Editing a minibinder against a nucleoside 2-deoxyribosyltransferase

The starting design was a 66-residue minibinder with two helices and a connecting loop, set against nucleoside 2-deoxyribosyltransferase from Nitrosopumilus ureiphilus.

Target: MDIYSSLKLCSLVLNQQEQTIKIFLANPLGFSEAGRFFLKEKFIPQIQNDKIRIINPWRNFDSDEKKIQEILKKDANEQDHELNEFNEFLGDRNESDLRSSDMVIAILDGVDVDSGTAAEIGLAYGLGKKIIGYRGDLRQTGENNQVQINLQVEYDIKKSGGKILNSIEQLSEYLKNEVEHI

Starting design: SAEAERELEALLKAQDYFSEQYLANQKLRQTSDYGPVRLRARREMRKYRKLARAAQNRYNAVLPFA

Predicted starting complex, target first:
């Protein structure tokens, strides 16, 4: 047994950072300035802690928007090609972020659940990931009084082992308790 | 002492085993997109890191007597 090699291997393992729970934040809020402000200044700060890592799909908004504006200055043929390629890049990044996560939080506000968010909920459900919904919206949008949102989206959330929470405070407390048990 | 030296050798083997299990689960977690597998791999990483630390602490406690 090589004593130096053994001690070096163990030291490398013990010096690694604690593995956080990665949580993909499925949401449409980055489409608006108010939504980006809410994510940055209120929602994420209130739920993030040292045991979790929130993966915000809108984290690259400034560079993404800058890239889009650069493309829009080009000739029509170049624009079409580069927009198509950039759309594929964005889709690939979103899917990679979701697949590399341990859990999903979905923001469900709106008169309907956002279609991109619903697609991500379906994929996460199929990948066996727990999905937690946040809905602070006061408007009723469910198909009947047994659901808050679209029946099938709510089904996927509940069957994943998650639930829909109606305040950021409830969500923050739920996450603290959840990570203690994982 | 001969007893201390035998314990040190066993502790080095234990450290190697626990470190190897940690790294195997780290790879599994990094390459899996299936939620239950990722979370189990994380639990195993935490388990083996604790065991590796305990073996190292014991190694250091025994070392002066070898």
């Amino acid at each position: 047994m090589d004593i130096y090699s053994s001690l070096k291997l163990c030291s490398l393992v013990l010096n690694q950072q604690e593995q956080t729970i990665k949580i993909f934040l499925a949401n449409p809020l980055g489409f608006s300035e108010a939504g980006r402000f809410f994510l940055k200044e209120k929602f994420i700060p209130q739920i993030q802690n040292d045991k979790i890592r929130i993966i915000n799909p809108w984290r690259n908004f400034d560079s993404d928007e800058k890239k889009i504006q650069e493309i829009l200055k080009k000739d029509a043929n170049e624009q079409d090609h580069e927009l198509n390629e950039f759309n594929e890049f964005l889709g690939d990044r979103n899917e990679s972020d979701l697949r590399s996560s341990d859990m999903v939080i979905a923001i469900l506000d709106g008169v309907d659940v956002d279609s991109g968010t619903a697609a991500e909920i379906g994929l996460a459900y199929g990948l066996g990931k727990k999905i937690i919904g946040y809905r602070g919206d006061l408007r009723q949008t469910g198909e009947n009084n047994q659901v808050q949102i679209n029946l099938q989206v709510e089904y996927d959330i509940k069957k994943s082992g998650g639930k829909i929470l109606n305040s950021i405070e409830q969500l923050s407390e739920y996450l603290k308790n959840e990570v203690e048990h994982i | 002492s001969a007893e201390a030296e035998r314990e040190l050798e066993a502790l080095l083997k234990a450290q190697d085993y626990f470190s190897e299990q940690y790294l195997a689960n780290q790879k599994l977690r990094q390459t899996s997109d299936y939620g239950p597998v990722r979370l189990r791999a994380r639990r195993e990483m935490r388990k083996y890191r604790k065991l590796a630390r305990a073996a190292q602490n014991r190694y250091n406690a025994v070392l002066p007597f070898a």

Both binder helices lay along the target's helix from Ile3 to Leu14, while the loop and the arginine-rich start of the second helix reached the target's Arg99, Asp102 and Leu127. All structures and outcomes here are computational predictions, presumably reasonable guesses but not measurements. Every edit was to the binder, and the contact partners named are the target's.

The first design changed arginine 46, which formed a salt bridge with Glu18, to tryptophan. The modelled interaction got weaker. The ring packed against Glu18 but could not pair with its charge, and the binder's Arg49 lost its own bridge to that glutamate, which probably added to the cost.

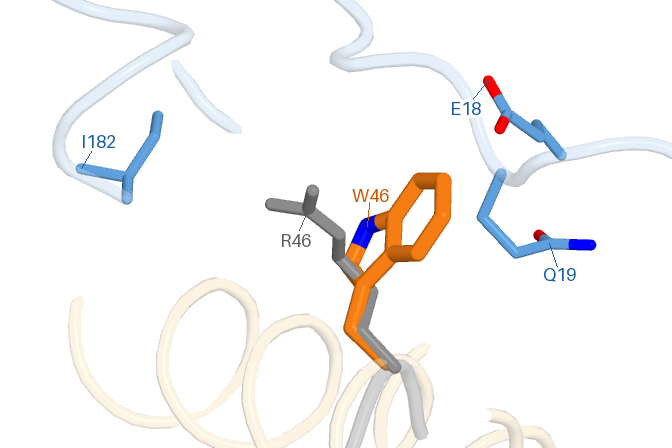
Arginine 46 to tryptophan near Glu18, Gln19 and Ile182, with the old side chain gray, the new one orange and target residues blue. The close-ups each come from a single predicted structure, whose polar contacts are dashed; the discussion ignores those that don't recur across predictions.

In the loop, aspartate 33, salt-bridged to Arg99, went to isoleucine. This came out behind in the prediction. Isoleucine kept a backbone hydrogen bond to Lys129 and packed against Arg99 and Leu127, apparently too little to replace aspartate's charge pairing.

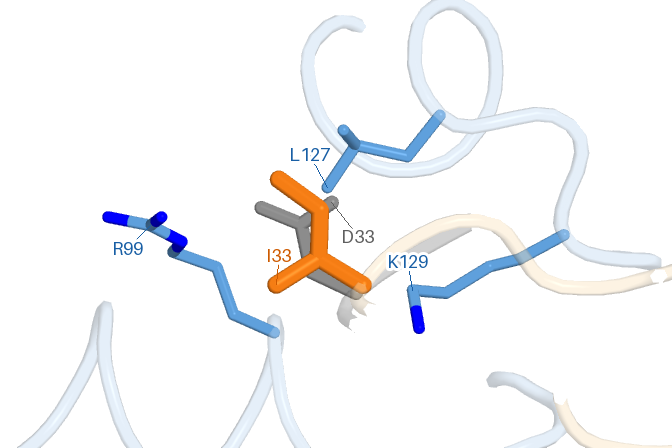
Aspartate 33 to isoleucine, with the target's Arg99, Leu127 and Lys129.

Another design changed glycine 35, whose backbone hydrogen-bonded to that of Leu127, to isoleucine. The calculation strongly disfavored it and gave no reliable placement. Where backbones approach so closely, there may be no room for a branched side chain.

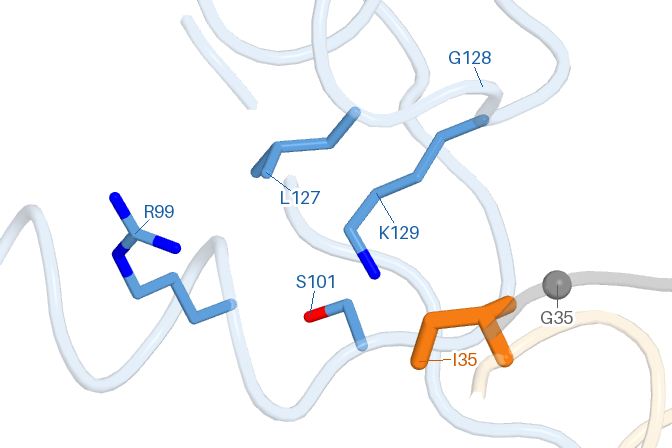
Glycine 35 to isoleucine, with the target's Arg99, Leu127 and Gly128.

Leucine 12 to tyrosine came with proline 36 to valine. The leucine had rested on Ile3 and Leu7, the proline on Gly128. The pair was predicted to impair binding greatly. Tyrosine kept only Ile3, valine hardly reached Gly128, and the binder's Asp16 lost its hydrogen bond to Ser6. Either edit could have loosened the fit.

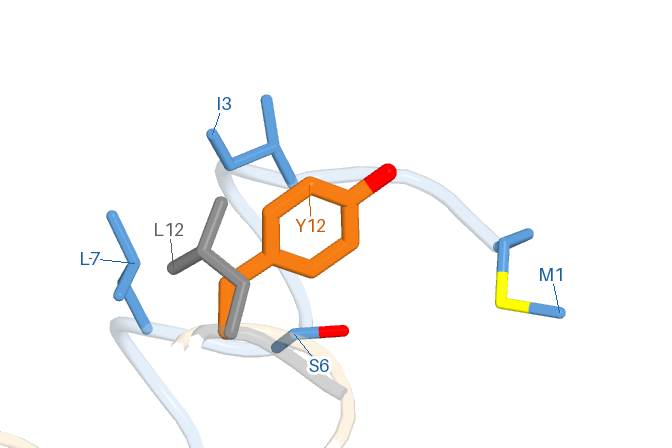
Leucine 12 to tyrosine, with the target's Ile3, Ser6 and Leu7.

Arginine 29 to alanine was paired with arginine 46 to phenylalanine. Arg29 had bonded to Asp102 and the Thr20 backbone, and Arg46 to Glu18. The design fell far behind in the prediction, with no trustworthy pose. Removing the charged partners of both acidic residues was a plausible cause.

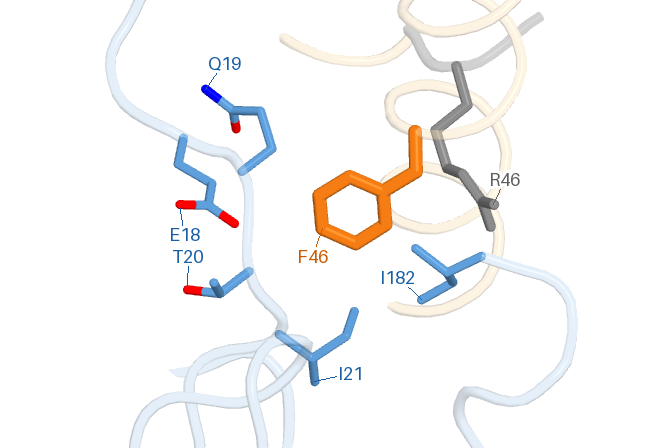
Arginine 46 to phenylalanine, with the target's Glu18, Gln19 and Ile182.

Next came leucine 39 to glycine and arginine 42 to valine. Leu39 had touched Asp102 and Ile182, while Arg42 had packed on Gln19 and Ile21 and hydrogen-bonded to the Gln19 backbone. The modelled interaction got much weaker and the placement uncertain. Both replacements have less reach and suit helices less well, so either might have been responsible.

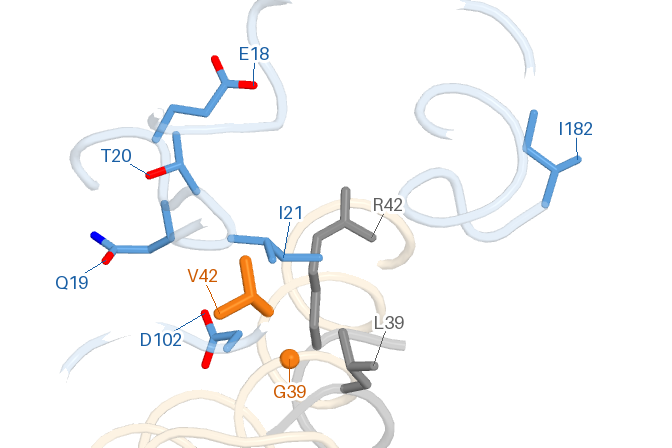
Arginine 42 to valine and leucine 39 to glycine, with the target's Gln19, Ile21, Asp102 and Ile182.

Arginine 49 to glutamine altered a residue that bridged to Glu18 and hydrogen-bonded to the backbones of Leu14 and Gln16. The calculation favored it, and it became the running best. Glutamine bonded to the Val13 and Gln16 backbones, the binder's Arg53 took up the Leu14 backbone, and its Ser19 gained Val13. The shorter, neutral amide seemed to suit the end of this target helix, even without the salt bridge.

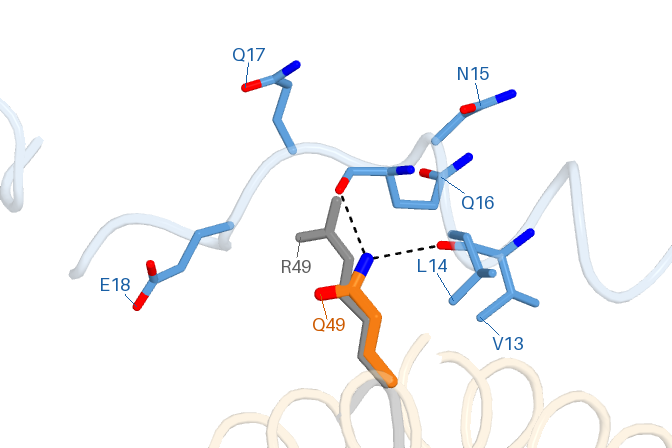
Arginine 49 to glutamine, with the target's Val13, Leu14, Gln16 and Glu18.

On that background, aspartate 33, still paired with Arg99, went to glutamate. This was predicted to impair binding. The contacts were unchanged and did not explain the result. Together with the isoleucine edit, it suggested that aspartate's short length mattered as well as its charge.

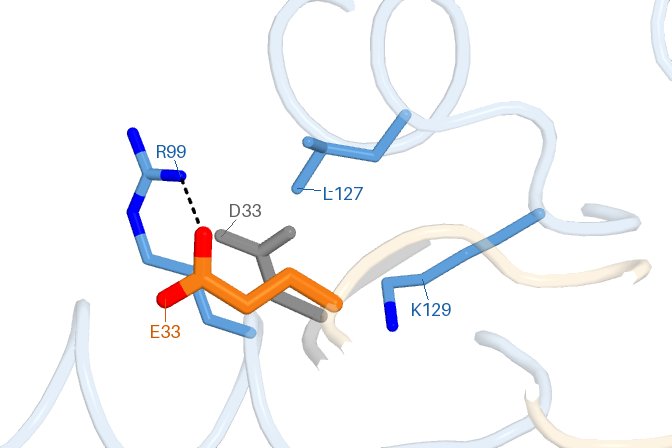
Aspartate 33 to glutamate, with the target's Arg99, Leu127 and Lys129.

Tyrosine 34, lying on Leu127 and Gly128, went to leucine, while glutamine 49, bonded to the Val13 and Gln16 backbones, went to glutamate. The pair was heavily disfavored by the calculation, and the binder could not be placed reliably. Glutamate cannot donate hydrogen bonds to backbone carbonyls, though losing the aromatic ring may also have mattered.

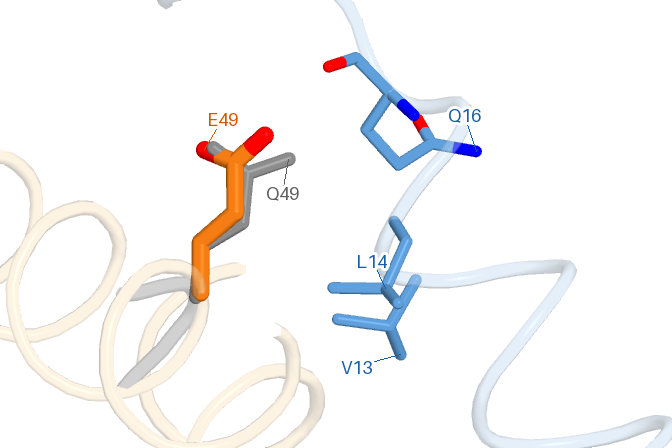
Glutamine 49 to glutamate, laid onto the earlier design's pose, with the target's Val13, Leu14 and Gln16.

Proline 36 to isoleucine and methionine 45 to alanine replaced residues touching Gly128 and Gln19, respectively. The modelled interaction became far weaker, leaving no dependable pose. Proline may help start the binder's second helix, but it was never edited alone.

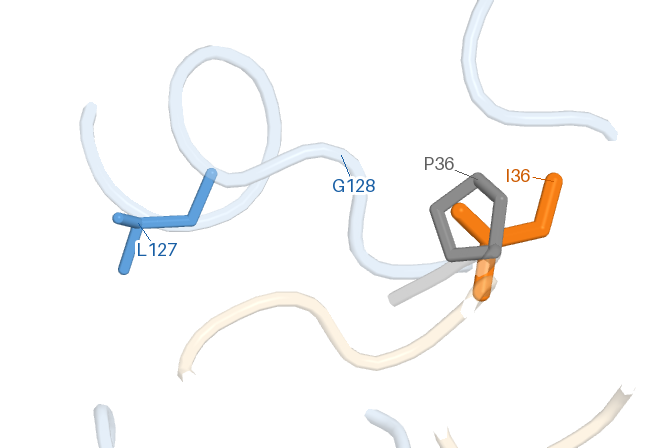
Proline 36 to isoleucine, with the target's Leu127 and Gly128.

Leucine 12, seated on Ile3 and Leu7, went to isoleucine, and alanine 52, grazing Cys10 and Leu14, to asparagine. This came out far behind in the prediction, with the binder's position unresolved. Branching near the backbone or a polar amide facing a hydrophobic patch could each have spoiled the packing.

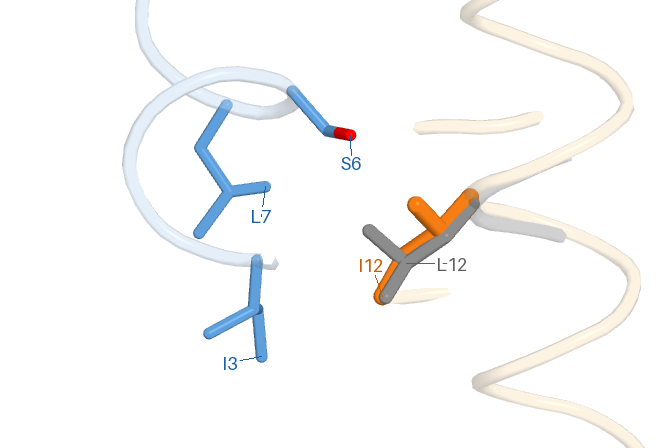
Leucine 12 to isoleucine, laid onto the earlier design's pose, with the target's Ile3, Ser6 and Leu7.

Aspartate 16 to threonine accompanied glutamine 56 to serine. Asp16 had hydrogen-bonded to Ser6, and Gln56 had leaned on Leu14. The modelled interaction got stronger, so both edits joined Gln49 in the running best. Threonine kept the Ser6 bond, while serine only brushed Cys10 and Leu14. The binder's Leu12 gained Ser6 and its Leu23 gained Leu9, suggesting that compact, neutral residues let the helices settle closer.

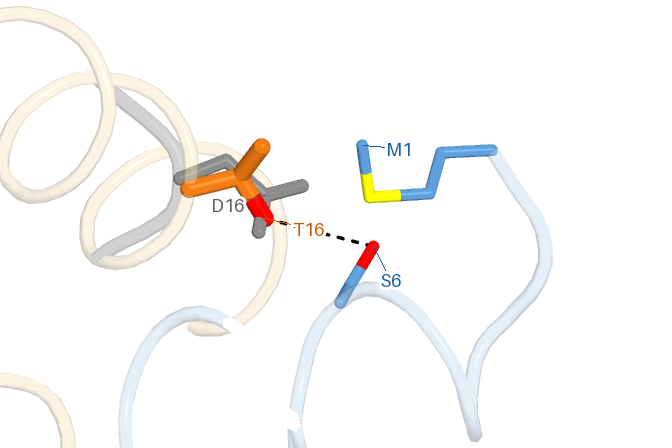
Aspartate 16 to threonine, with the target's Met1 and Ser6.

Leucine 23, now against Leu9 and Val13, went to methionine. The calculation disfavored this by a wide margin and found no convincing pose. Since both residues are hydrophobic, leucine's branched shape may have been what counted.

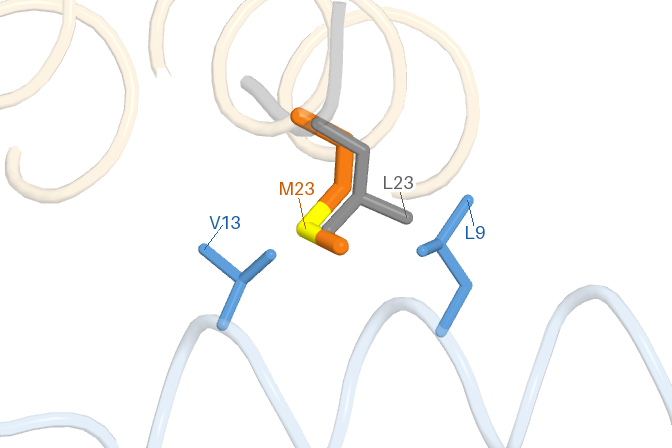
Leucine 23 to methionine, with the target's Leu9 and Val13.

Glutamate 20 to aspartate and alanine 52 to leucine changed marginal contacts, the former with Met1 and Leu9, the latter with Cys10 and Leu14. The pair was predicted to impair binding. Aspartate stayed peripheral, and leucine packed on Cys10, Val13 and Leu14, but the binder's Ser19 lost Val13. The added bulk may have displaced existing packing, although the aspartate could also have contributed.

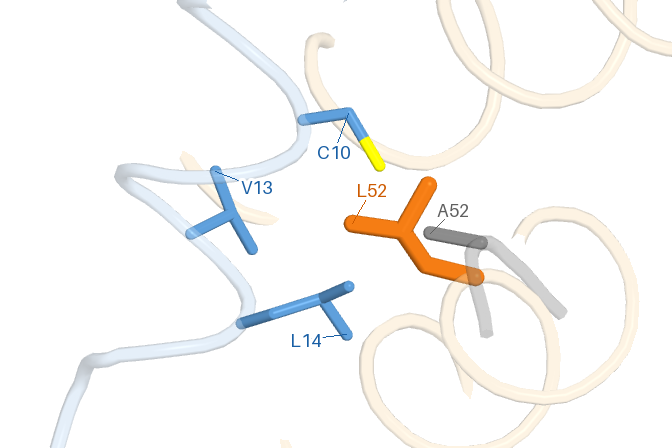
Alanine 52 to leucine, with the target's Cys10, Val13 and Leu14.

Tyrosine 59, which covered Leu7, went to histidine. The modelled interaction weakened. Histidine held no lasting contact, probably because its smaller, more polar ring was a poorer partner for leucine.

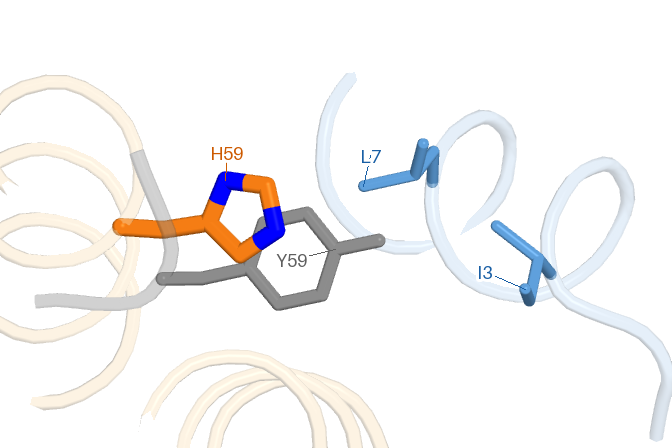
Tyrosine 59 to histidine, with the target's Ile3 and Leu7.

Glutamine 15, against Cys10, went to methionine, and arginine 29, bonded to Asp102 and the Thr20 backbone, to tyrosine. This design came out ahead in the prediction and became the running best. Methionine offered Cys10 a nonpolar partner, tyrosine packed on Gln19 and Asp102 while hydrogen-bonding to the latter, and the binder's Arg46 reached the Ile182 backbone. These gains apparently outweighed the lost salt bridge and some packing elsewhere, though neither edit was tested alone.

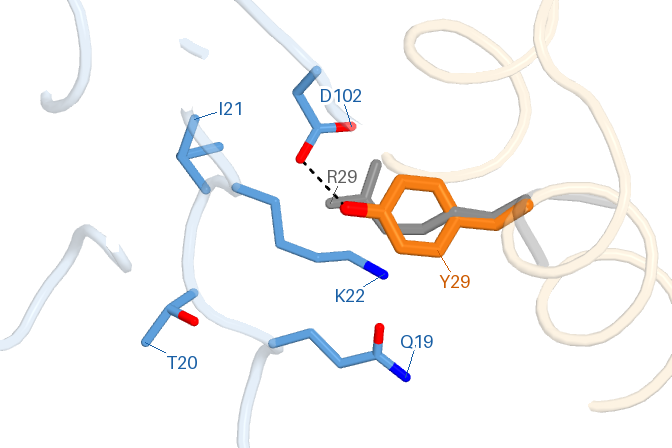
Arginine 29 to tyrosine, with the target's Gln19, Thr20 and Asp102.

Methionine 15 to tyrosine came with glutamine 49 to tryptophan, replacing the Cys10 contact and the bonds to the Val13 and Gln16 backbones. Binding was predicted to suffer badly. The pose shifted, with tyrosine on Leu9 and tryptophan on Val13 and Leu14, and the binder lost its Leu12 contact with Leu7 and its Thr16 bond to Ser6. Together the rings were probably too bulky for the original fit.

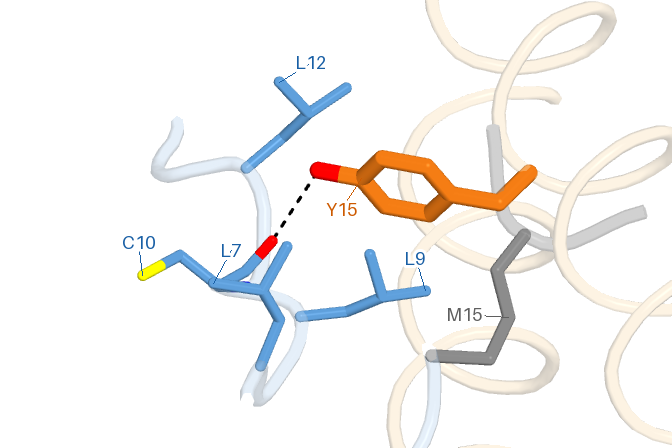
Methionine 15 to tyrosine, with the target's Leu7, Leu9 and Cys10.

The overall best carried Met15, Thr16, Tyr29, Gln49 and Ser56. It came out far ahead of the start in the prediction, with a confidently modelled interface.

Final design: SAEAERELEALLKAMTYFSEQYLANQKLYQTSDYGPVRLRARREMRKYQKLARAASNRYNAVLPFA

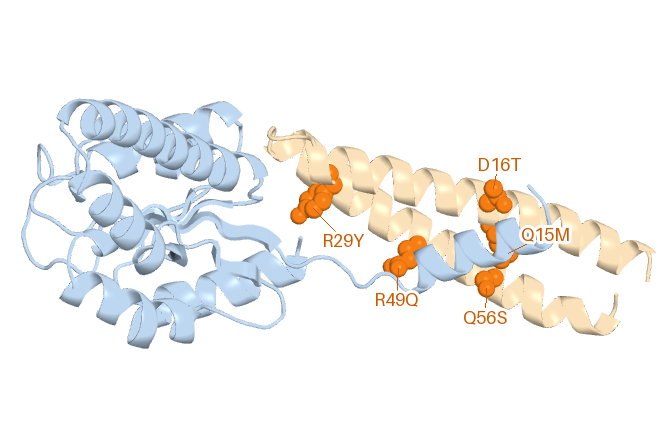
The final complex, with the target pale blue, the binder pale orange and side chains that differ from the start as orange spheres.

Along the target's first helix, the predictions favored closely fitted nonpolar residues: binder Leu12 and Tyr59 over Leu7, Met15 on Cys10, and Leu23 on Val13. They favored neutral polar residues around them, with Thr16 bonding to Ser6, a small Ser56, and Gln49 meeting the backbone where that helix ends. In the best model, binder Arg42 and Arg46 paired with the target's Glu18, while Tyr29 and Arg38 engaged its Asp102. At the binder's turn, the predictions favored keeping Asp33 opposite Arg99 and Gly35 against the Leu127 backbone, flanked by Tyr34 and Pro36.

The calculation disfavored bulk at binder position 35, an aromatic in place of Arg46, and even conservative swaps at 23, 33 and 59. On evidence from paired edits only, it also argued against replacing Leu12, shortening Leu39 and Arg42, enlarging Ala52, putting an acid at 49, or crowding 15 and 49 with rings.